The starting design is a 64-residue, three-helix minibinder set against a putative lactoylglutathione lyase from Gallaecimonas pentaromativorans, or possibly one domain of it. All structures and binding outcomes here are computed, and none was measured.

Target: MKTQTMVLFYVNDCAKSQALYQALLARPAAQHSTDFAMFALDGGSFVALKSRQSVLPETLPAAGAAELVLLVGDISDVNRSFEHWRELGLRITQQPQAMPFGYTFVAEDFDGHLLRVCCPAK

Starting binder: SMSVEERILSDENIEQNKKRAAEYLEDELKEASGGERERIIREHNEGIEDFMAVIEEWRRERAQ

This is the structural model for those sequences.
């Protein structure tokens, strides 16, 4: 059986996080409602936002134990995304730098979810 | 020293956001045909309308 991947983030304010993610991902949500927004990523996967208040059974997992990693084709794409997200005022938790696995930076969303943009090393 | 919220709600960001979303739409349409094109355009437009509704409500909240 083949599957598709959706990463779901719990958020305090789904509408505001939807507006943030539309700016970050440069595309509108593919599906949206009062408590949910889903964005298509390149390659057929999704990232989604769900209101923390509507989760059943109730759960309050800490943000920051995982990252959503957006893999990009070259260093200029990393720098372009960095400048875009920095101009939006997103909190940058790791400045753009070369790591053994690639050239990369990390930011946080409103809820502390970690978003990484990375151009993999060859 | 603008906050991320102030930047998201700015006229500059809204205009850039719509422009970037239109570029994304163009890329999607390169791979689509027939009724799929119509669906993609409709979903894009609905997403933009929803985004604008969110922005307008958020602006109202901050103005209070």
């Amino acid at each position: 059986m083949k599957t598709q991947t959706m990463v779901l983030f719990y958020v305090n304010d789904c509408a505001k996080s939807q507006a943030l993610y539309q700016a970050l991902l440069a595309r509108p949500a593919a599906q949206h409602s009062t408590d949910f927004a889903m964005f298509a990523l390149d390659g057929g996967s999704f990232v989604a936002l769900k209101s923390r208040q509507s989760v059943l059974p109730e759960t309050l997992p800490a943000a920051g134990a995982a990252e959503l990693v957006l893999l990009v084709g070259d260093i200029s794409d990393v720098n372009r995304s960095f400048e875009h997200w920095r101009e939006l005022g997103l909190r940058i938790t790791q400045q753009p730098q070369a790591m053994p696995f690639g050239y990369t930076f990390v930011a946080e969303d409103f809820d502390g979810h970690l978003l990484r943009v990375c151009c993999p090393a060859k | 020293s603008m906050s991320v919220e102030e930047r998201i709600l700015s006229d500059e960001n809204i205009e850039q956001n719509k422009k970037r979303a239109a570029e994304y739409l163009e890329d999607e349409l390169k791979e689509a045909s027939g009724g799929e094109r119509e669906r993609i355009i409709r979903e894009h437009n609905e997403g933009i309308e929803d985004f604008m509704a969110v922005i307008e409500e958020w602006r109202r909240e901050r103005a209070q």

Binder helix 1 rests V4, R7 and I8 on a largely hydrophobic target patch around L20, L88 and F110. Helix 2 reaches the target's Q22, A26, R27 and H84. Helix 3 runs from the target's P28 and H32 along the helical face bearing A15, K16, Q18 and A19. Each step modifies the working design, the best so far.

## Step 1: Y24->D + D50->T

Binder Y24 lies against target R27, while D50 hydrogen-bonds to target Q18 and contacts H32. The pair underperforms badly in silico. No reliable bound arrangement emerges, so neither replacement can be singled out.

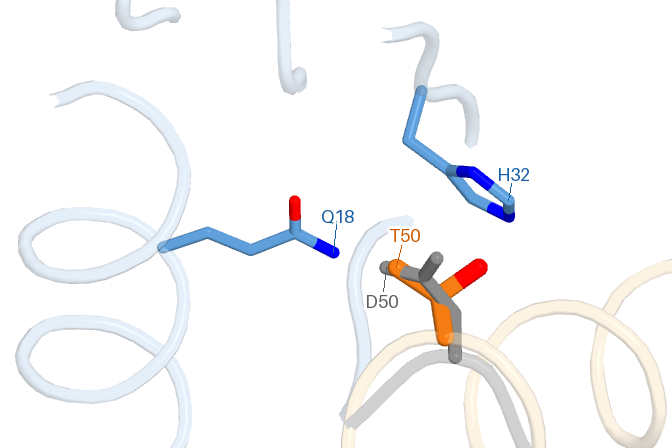
D50->T beside target Q18 and H32, with the old side chain gray, the new one orange and target residues blue. In every panel, a dashed line is a polar contact in that particular model; the description keeps to bonds found in a majority of the models.

## Step 2: I8->L

I8 sits against target L20 and F110. Leucine comes out ahead in the prediction and enters the working design. It keeps both contacts and adds target L88, suggesting that its branching fits this hydrophobic patch better.

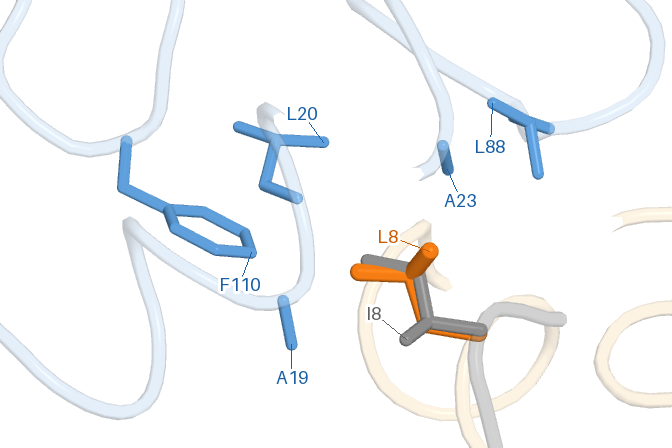
I8->L among target A19, L20, A23, L88 and F110.

## Step 3: E5->Q + D50->E

E5 touches target F110, and D50 engages target Q18 and H32. This change is predicted to impair binding. Q5 keeps its contact, while E50 retains only H32. The longer side chain may fit less well, though the effects are not separated.

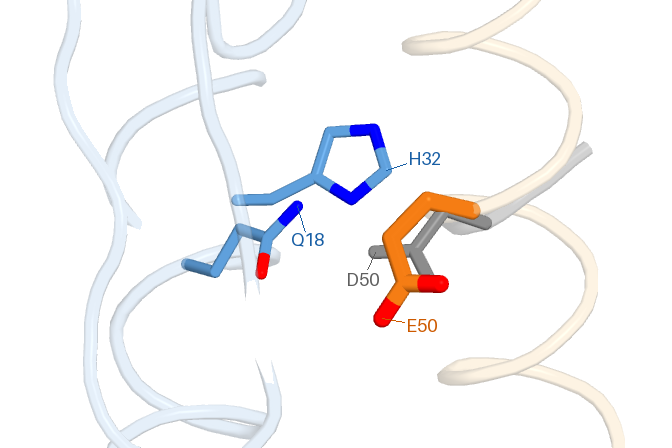
D50->E near target Q18 and H32.

## Step 4: D50->Q + V54->D

D50 bonds to target Q18, and V54 rests on target A15. The variant comes out behind in the prediction. Q50 loses that bond, and D54 puts a charge against A15's methyl group, a plausible additional cost.

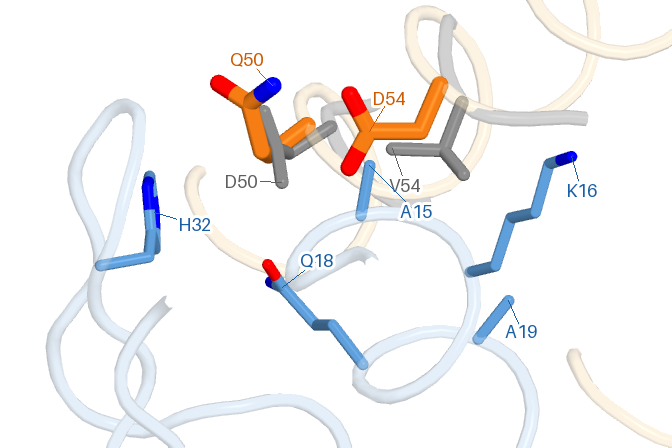
D50->Q + V54->D facing target A15, K16, Q18, A19 and H32.

## Step 5: V4->M + Y24->Q

V4 contacts target G89 and F110, and Y24 meets target R27. Predicted binding is essentially unchanged. M4 adds target L20 and L90, and Q24 still touches R27. Losses elsewhere, including binder W58's contact with target F110, may offset the gains.

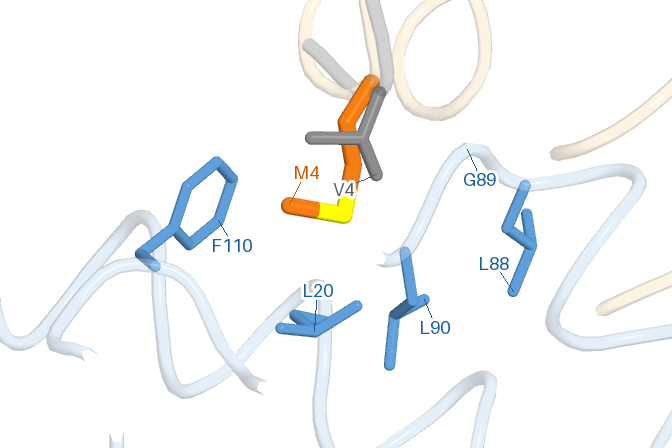
V4->M with target L20, L88, G89, L90 and F110.

## Step 6: R7->H + Y24->G + F51->S

R7 leans on target L88, Y24 on R27, and F51 on A19 and Q22. Together the replacements are predicted to impair binding severely. The binder has no dependable placement, perhaps because two aromatic contacts vanish at once.

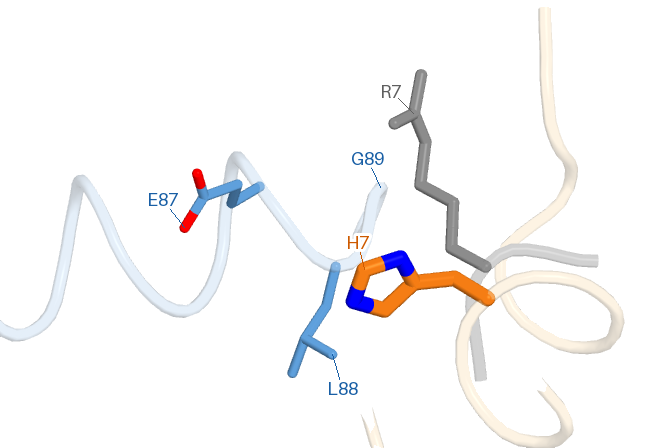
R7->H beside target E87, L88 and G89.

## Step 7: G47->S

G47, in helix 3, only grazes target Q22, P28 and H32. Serine comes out far behind in the prediction. It contacts P28, but binder H44 loses that proline and binder D50 trades target Q18 for a bond to H32. Even a small side chain seems to disturb how the helix sits.

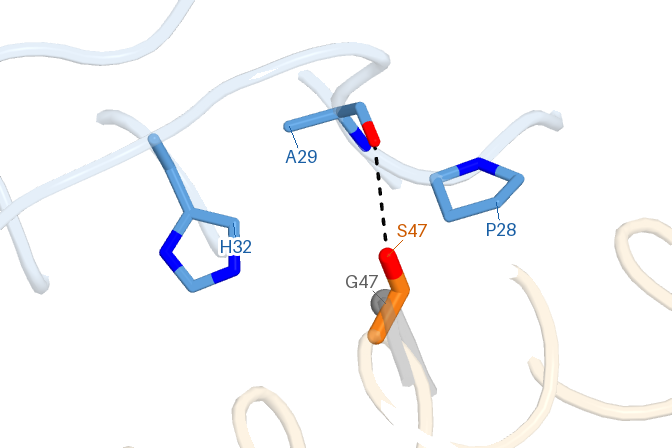
G47->S near target P28, A29 and H32.

## Step 8: V54->W

V54 sits on target A15. In silico, tryptophan underperforms by a wide margin. No convincing complex forms, probably because the indole is too bulky for the space against the target helix.

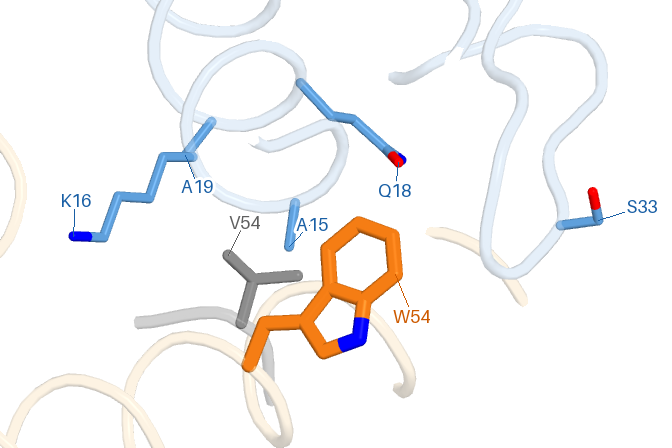
V54->W with target A15, K16, Q18, A19 and S33.

## Step 9: R7->K + Y24->W + E61->P

R7 touches target L88, Y24 touches R27, and E61 forms a salt bridge with target K16. The combination falls far behind in the prediction. K7 gains a hydrogen bond to target E87's backbone and W24 adds P28, while P61 leaves the interface. Proline may disrupt helix 3, but it is not tested alone.

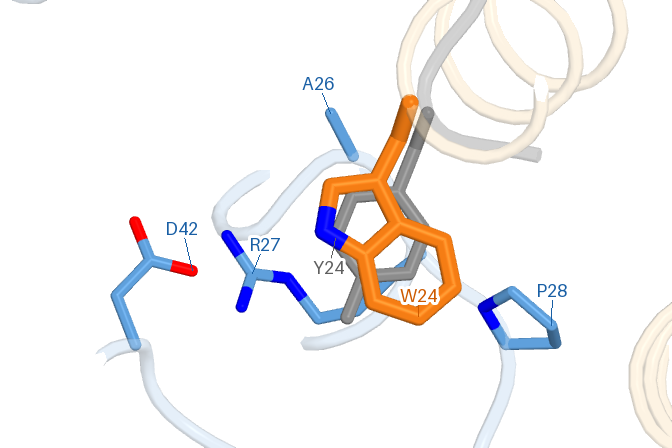
Y24->W near target A26, R27, P28 and D42.

## Step 10: R7->Q + Y24->R + E46->L

R7 and Y24 contact target L88 and R27 respectively, and E46 brushes target H32. The prediction comes out about level. Q7 bonds to target E87's backbone, and L46 makes no lasting contact. R24 forms a salt bridge with target D42 but sits near positively charged R27, which may cancel the benefit.

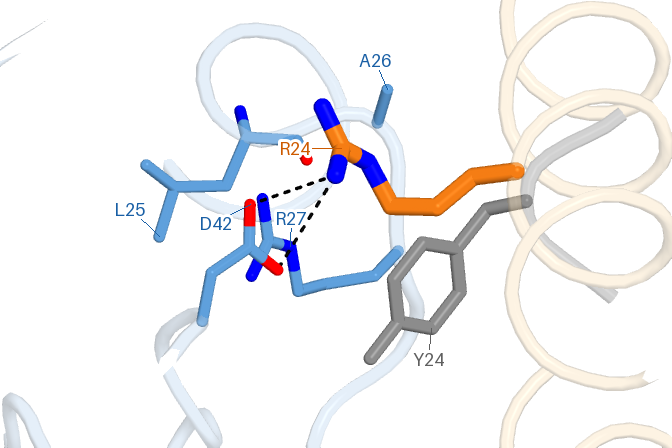
Y24->R with target L25, A26, R27 and D42.

## Step 11: L8->Y + A21->G

L8 nestles among target L20, L88 and F110, while A21 skims target A26, R27 and P28. The pair is predicted to impair binding greatly, leaving no trustworthy pose. Tyrosine could crowd the patch, and glycine could loosen helix 2.

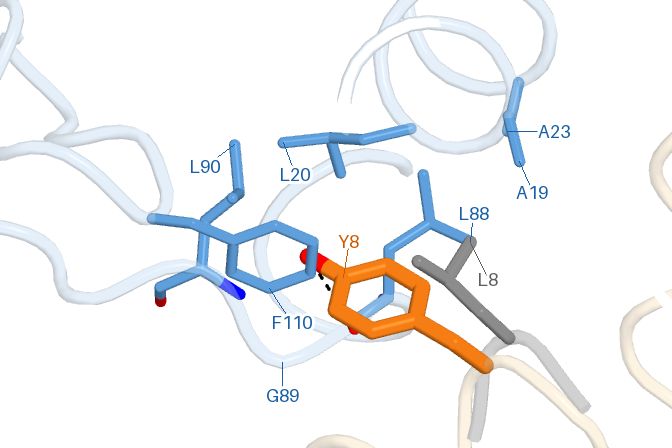
L8->Y with target A19, L20, A23, L88, G89, L90 and F110.

## Step 12: V4->F + A21->W

V4 meets target G89 and F110, and A21 lies just off the target's A26 to P28 loop. This variant underperforms heavily in silico. Its placement is unresolved, and either large ring might hold the surfaces apart.

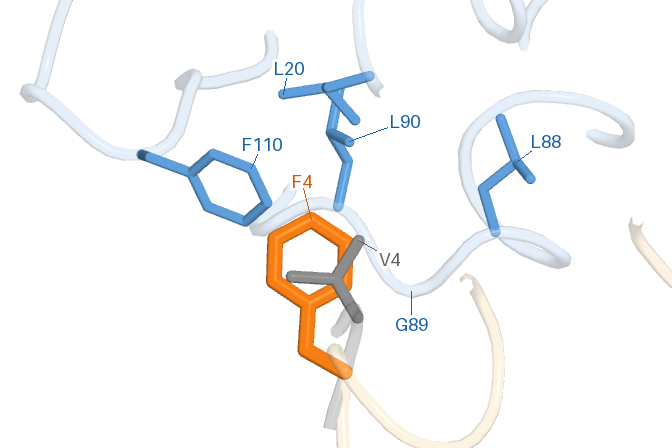
V4->F beside target L20, L88, G89, L90 and F110.

## Step 13: R20->Y

Binder R20 contacts target A26 and hydrogen-bonds to H84. Tyrosine comes out far behind in the prediction. It keeps only A26, and binder N17's bond to target Q22 and H44's contact with target P28 also disappear. Arginine's long, flexible hydrogen-bond donor probably helps position the binder.

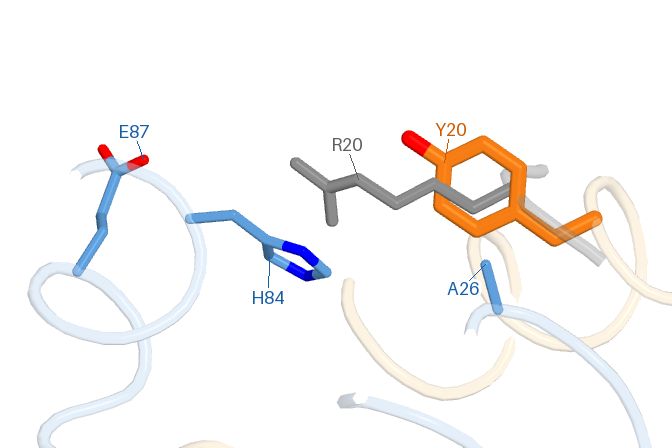
R20->Y near target A26, H84 and E87.

## Step 14: L8->S + F51->Y

L8 fills the target's L20, L88 and F110 patch, and F51 covers target A19 and Q22. The replacements are predicted to impair binding sharply, and no credible pose remains. Both put hydroxyls at hydrophobic contacts, a likely but unseparated cost.

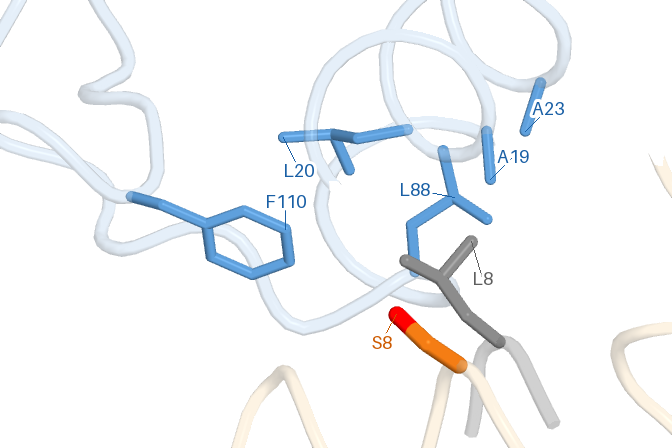
L8->S among target A19, L20, A23, L88 and F110.

## Step 15: N17->S + E46->Q

N17 hydrogen-bonds to target Q22, while E46 scarcely reaches target H32. The variant underperforms in silico. Serine appears too short to keep the bond, and Q46 has no steady partner. Binder H44 also loses target P28, and D50 loses its bond to target Q18.

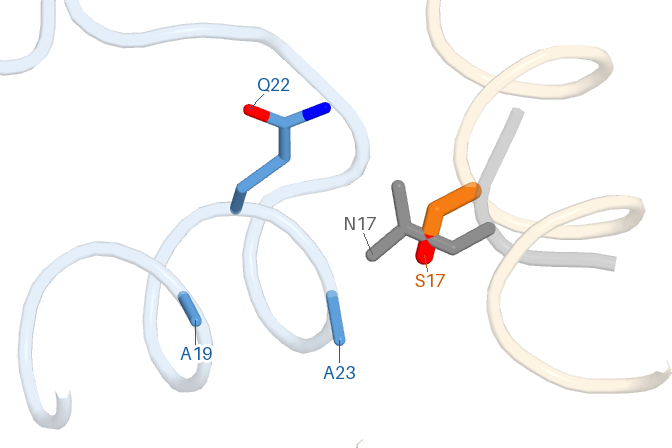
N17->S facing target A19, Q22 and A23.

## Step 16: E5->D + R7->H + A21->F

E5 touches target F110, R7 touches L88, and A21 grazes the target loop around R27. The prediction puts this set far behind. D5 nearly loses F110, while H7 bonds to target E87's backbone. F21 presses against that loop and target Q22, and may act as a wedge, since binder N17 loses its Q22 bond and F51 loses target A19.

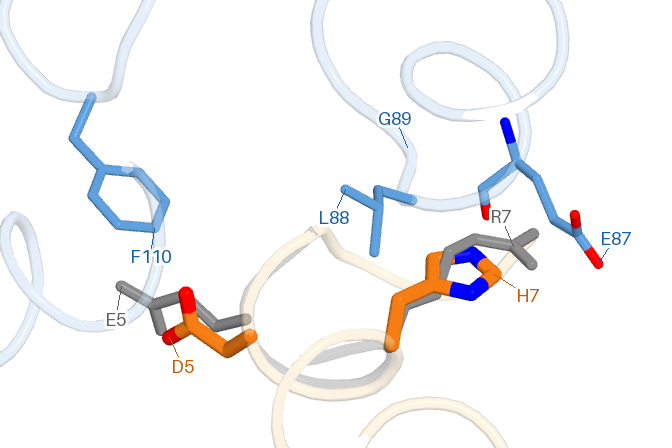
R7->H + E5->D with target E87, L88, G89 and F110.

## Step 17: R7->K + I14->V + E28->L

R7 rests on target L88, while binder I14 and E28 have no steady target partners. The trio is predicted to improve binding, and all three replacements join the working design. K7 keeps L88 and bonds to target E87's backbone, while V14 and L28 stay off the interface. That bond also appears in variants that gain nothing, so contacts alone do not explain the result.

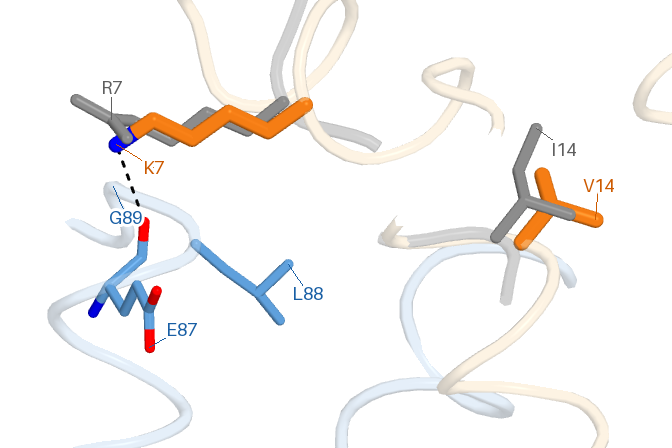
R7->K + I14->V, shown with target E87, L88 and G89.

## Step 18: I48->M + V54->I

I48 lies on target P28, and V54 on target A15. The pair outperforms the working design in silico and is carried forward. M48 keeps P28, I54 adds target Q18, and binder D50 gains a hydrogen bond to target H32. Modestly fuller packing along helix 3 may be responsible, with the credit unassigned.

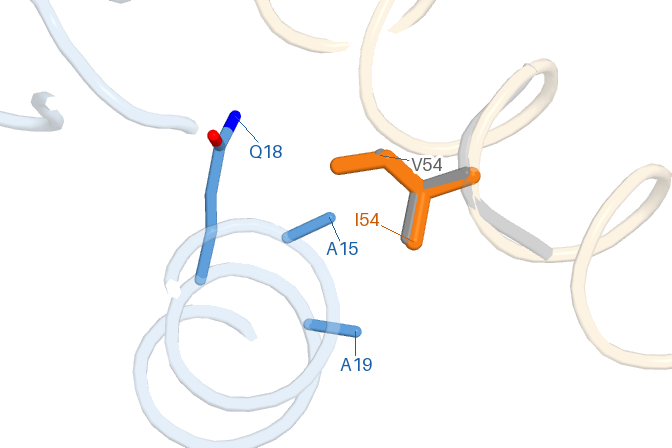
V54->I against target A15, Q18 and A19.

## Step 19: D50->G + E61->L

D50 hydrogen-bonds to target Q18 and H32, and E61 pairs with target K16. Predicted binding hardly moves, so the working design stays. Those interactions are lost, but binder E5 now pairs with K16 and E46 makes a backbone hydrogen bond with H32, possibly compensating. Losing the Q18 bond is therefore an incomplete explanation for the earlier position 50 results.

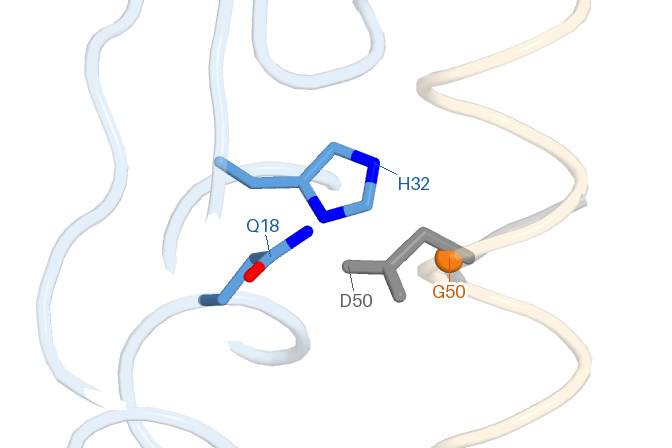
D50->G beside target Q18 and H32.

## What the predictions favor

The best design comes from step 18 and carries R7->K + I8->L + I14->V + E28->L + I48->M + V54->I. It far outperforms the starting design in silico, with a confidently modelled interface.

Final binder: SMSVEEKLLSDENVEQNKKRAAEYLEDLLKEASGGERERIIREHNEGMEDFMAIIEEWRRERAQ

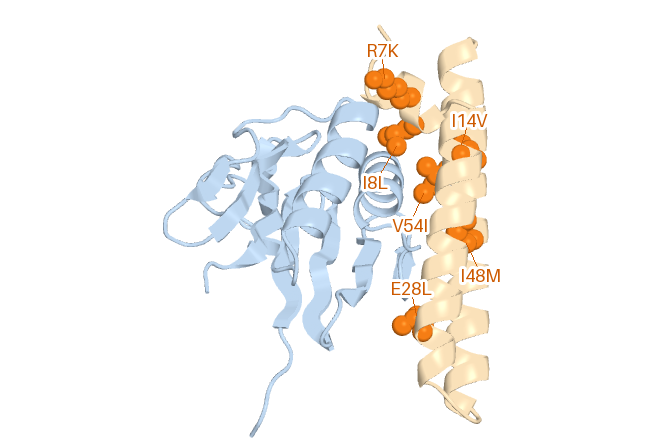
The final complex, with the target pale blue, the binder pale orange and side chains that differ from the start as orange spheres.

The predictions favor medium-sized aliphatic residues on the target's L20, L88 and F110 patch: leucine at binder position 8, and valine or possibly methionine at 4. Lysine at 7 suits the neighboring L88 and E87 backbone. Along the target helix, they favor isoleucine at binder 54, with F51 and the unvaried W58 retained. Methionine at 48 covers target P28.

Among polar contacts, the predictions support keeping binder R20 for target H84 and, less directly, N17 for target Q22. Positions 24, 50 and 61 accept some alternatives in combination, without a predicted gain.

Above all, avoid crowding. Binder position 47 is best left as glycine, and tryptophan at 54 fares very poorly. Evidence from combined replacements also argues for keeping alanine at 21, and against aromatics at 4, hydroxyl-bearing residues at 8 or 51, aspartate at 54 and proline in helix 3.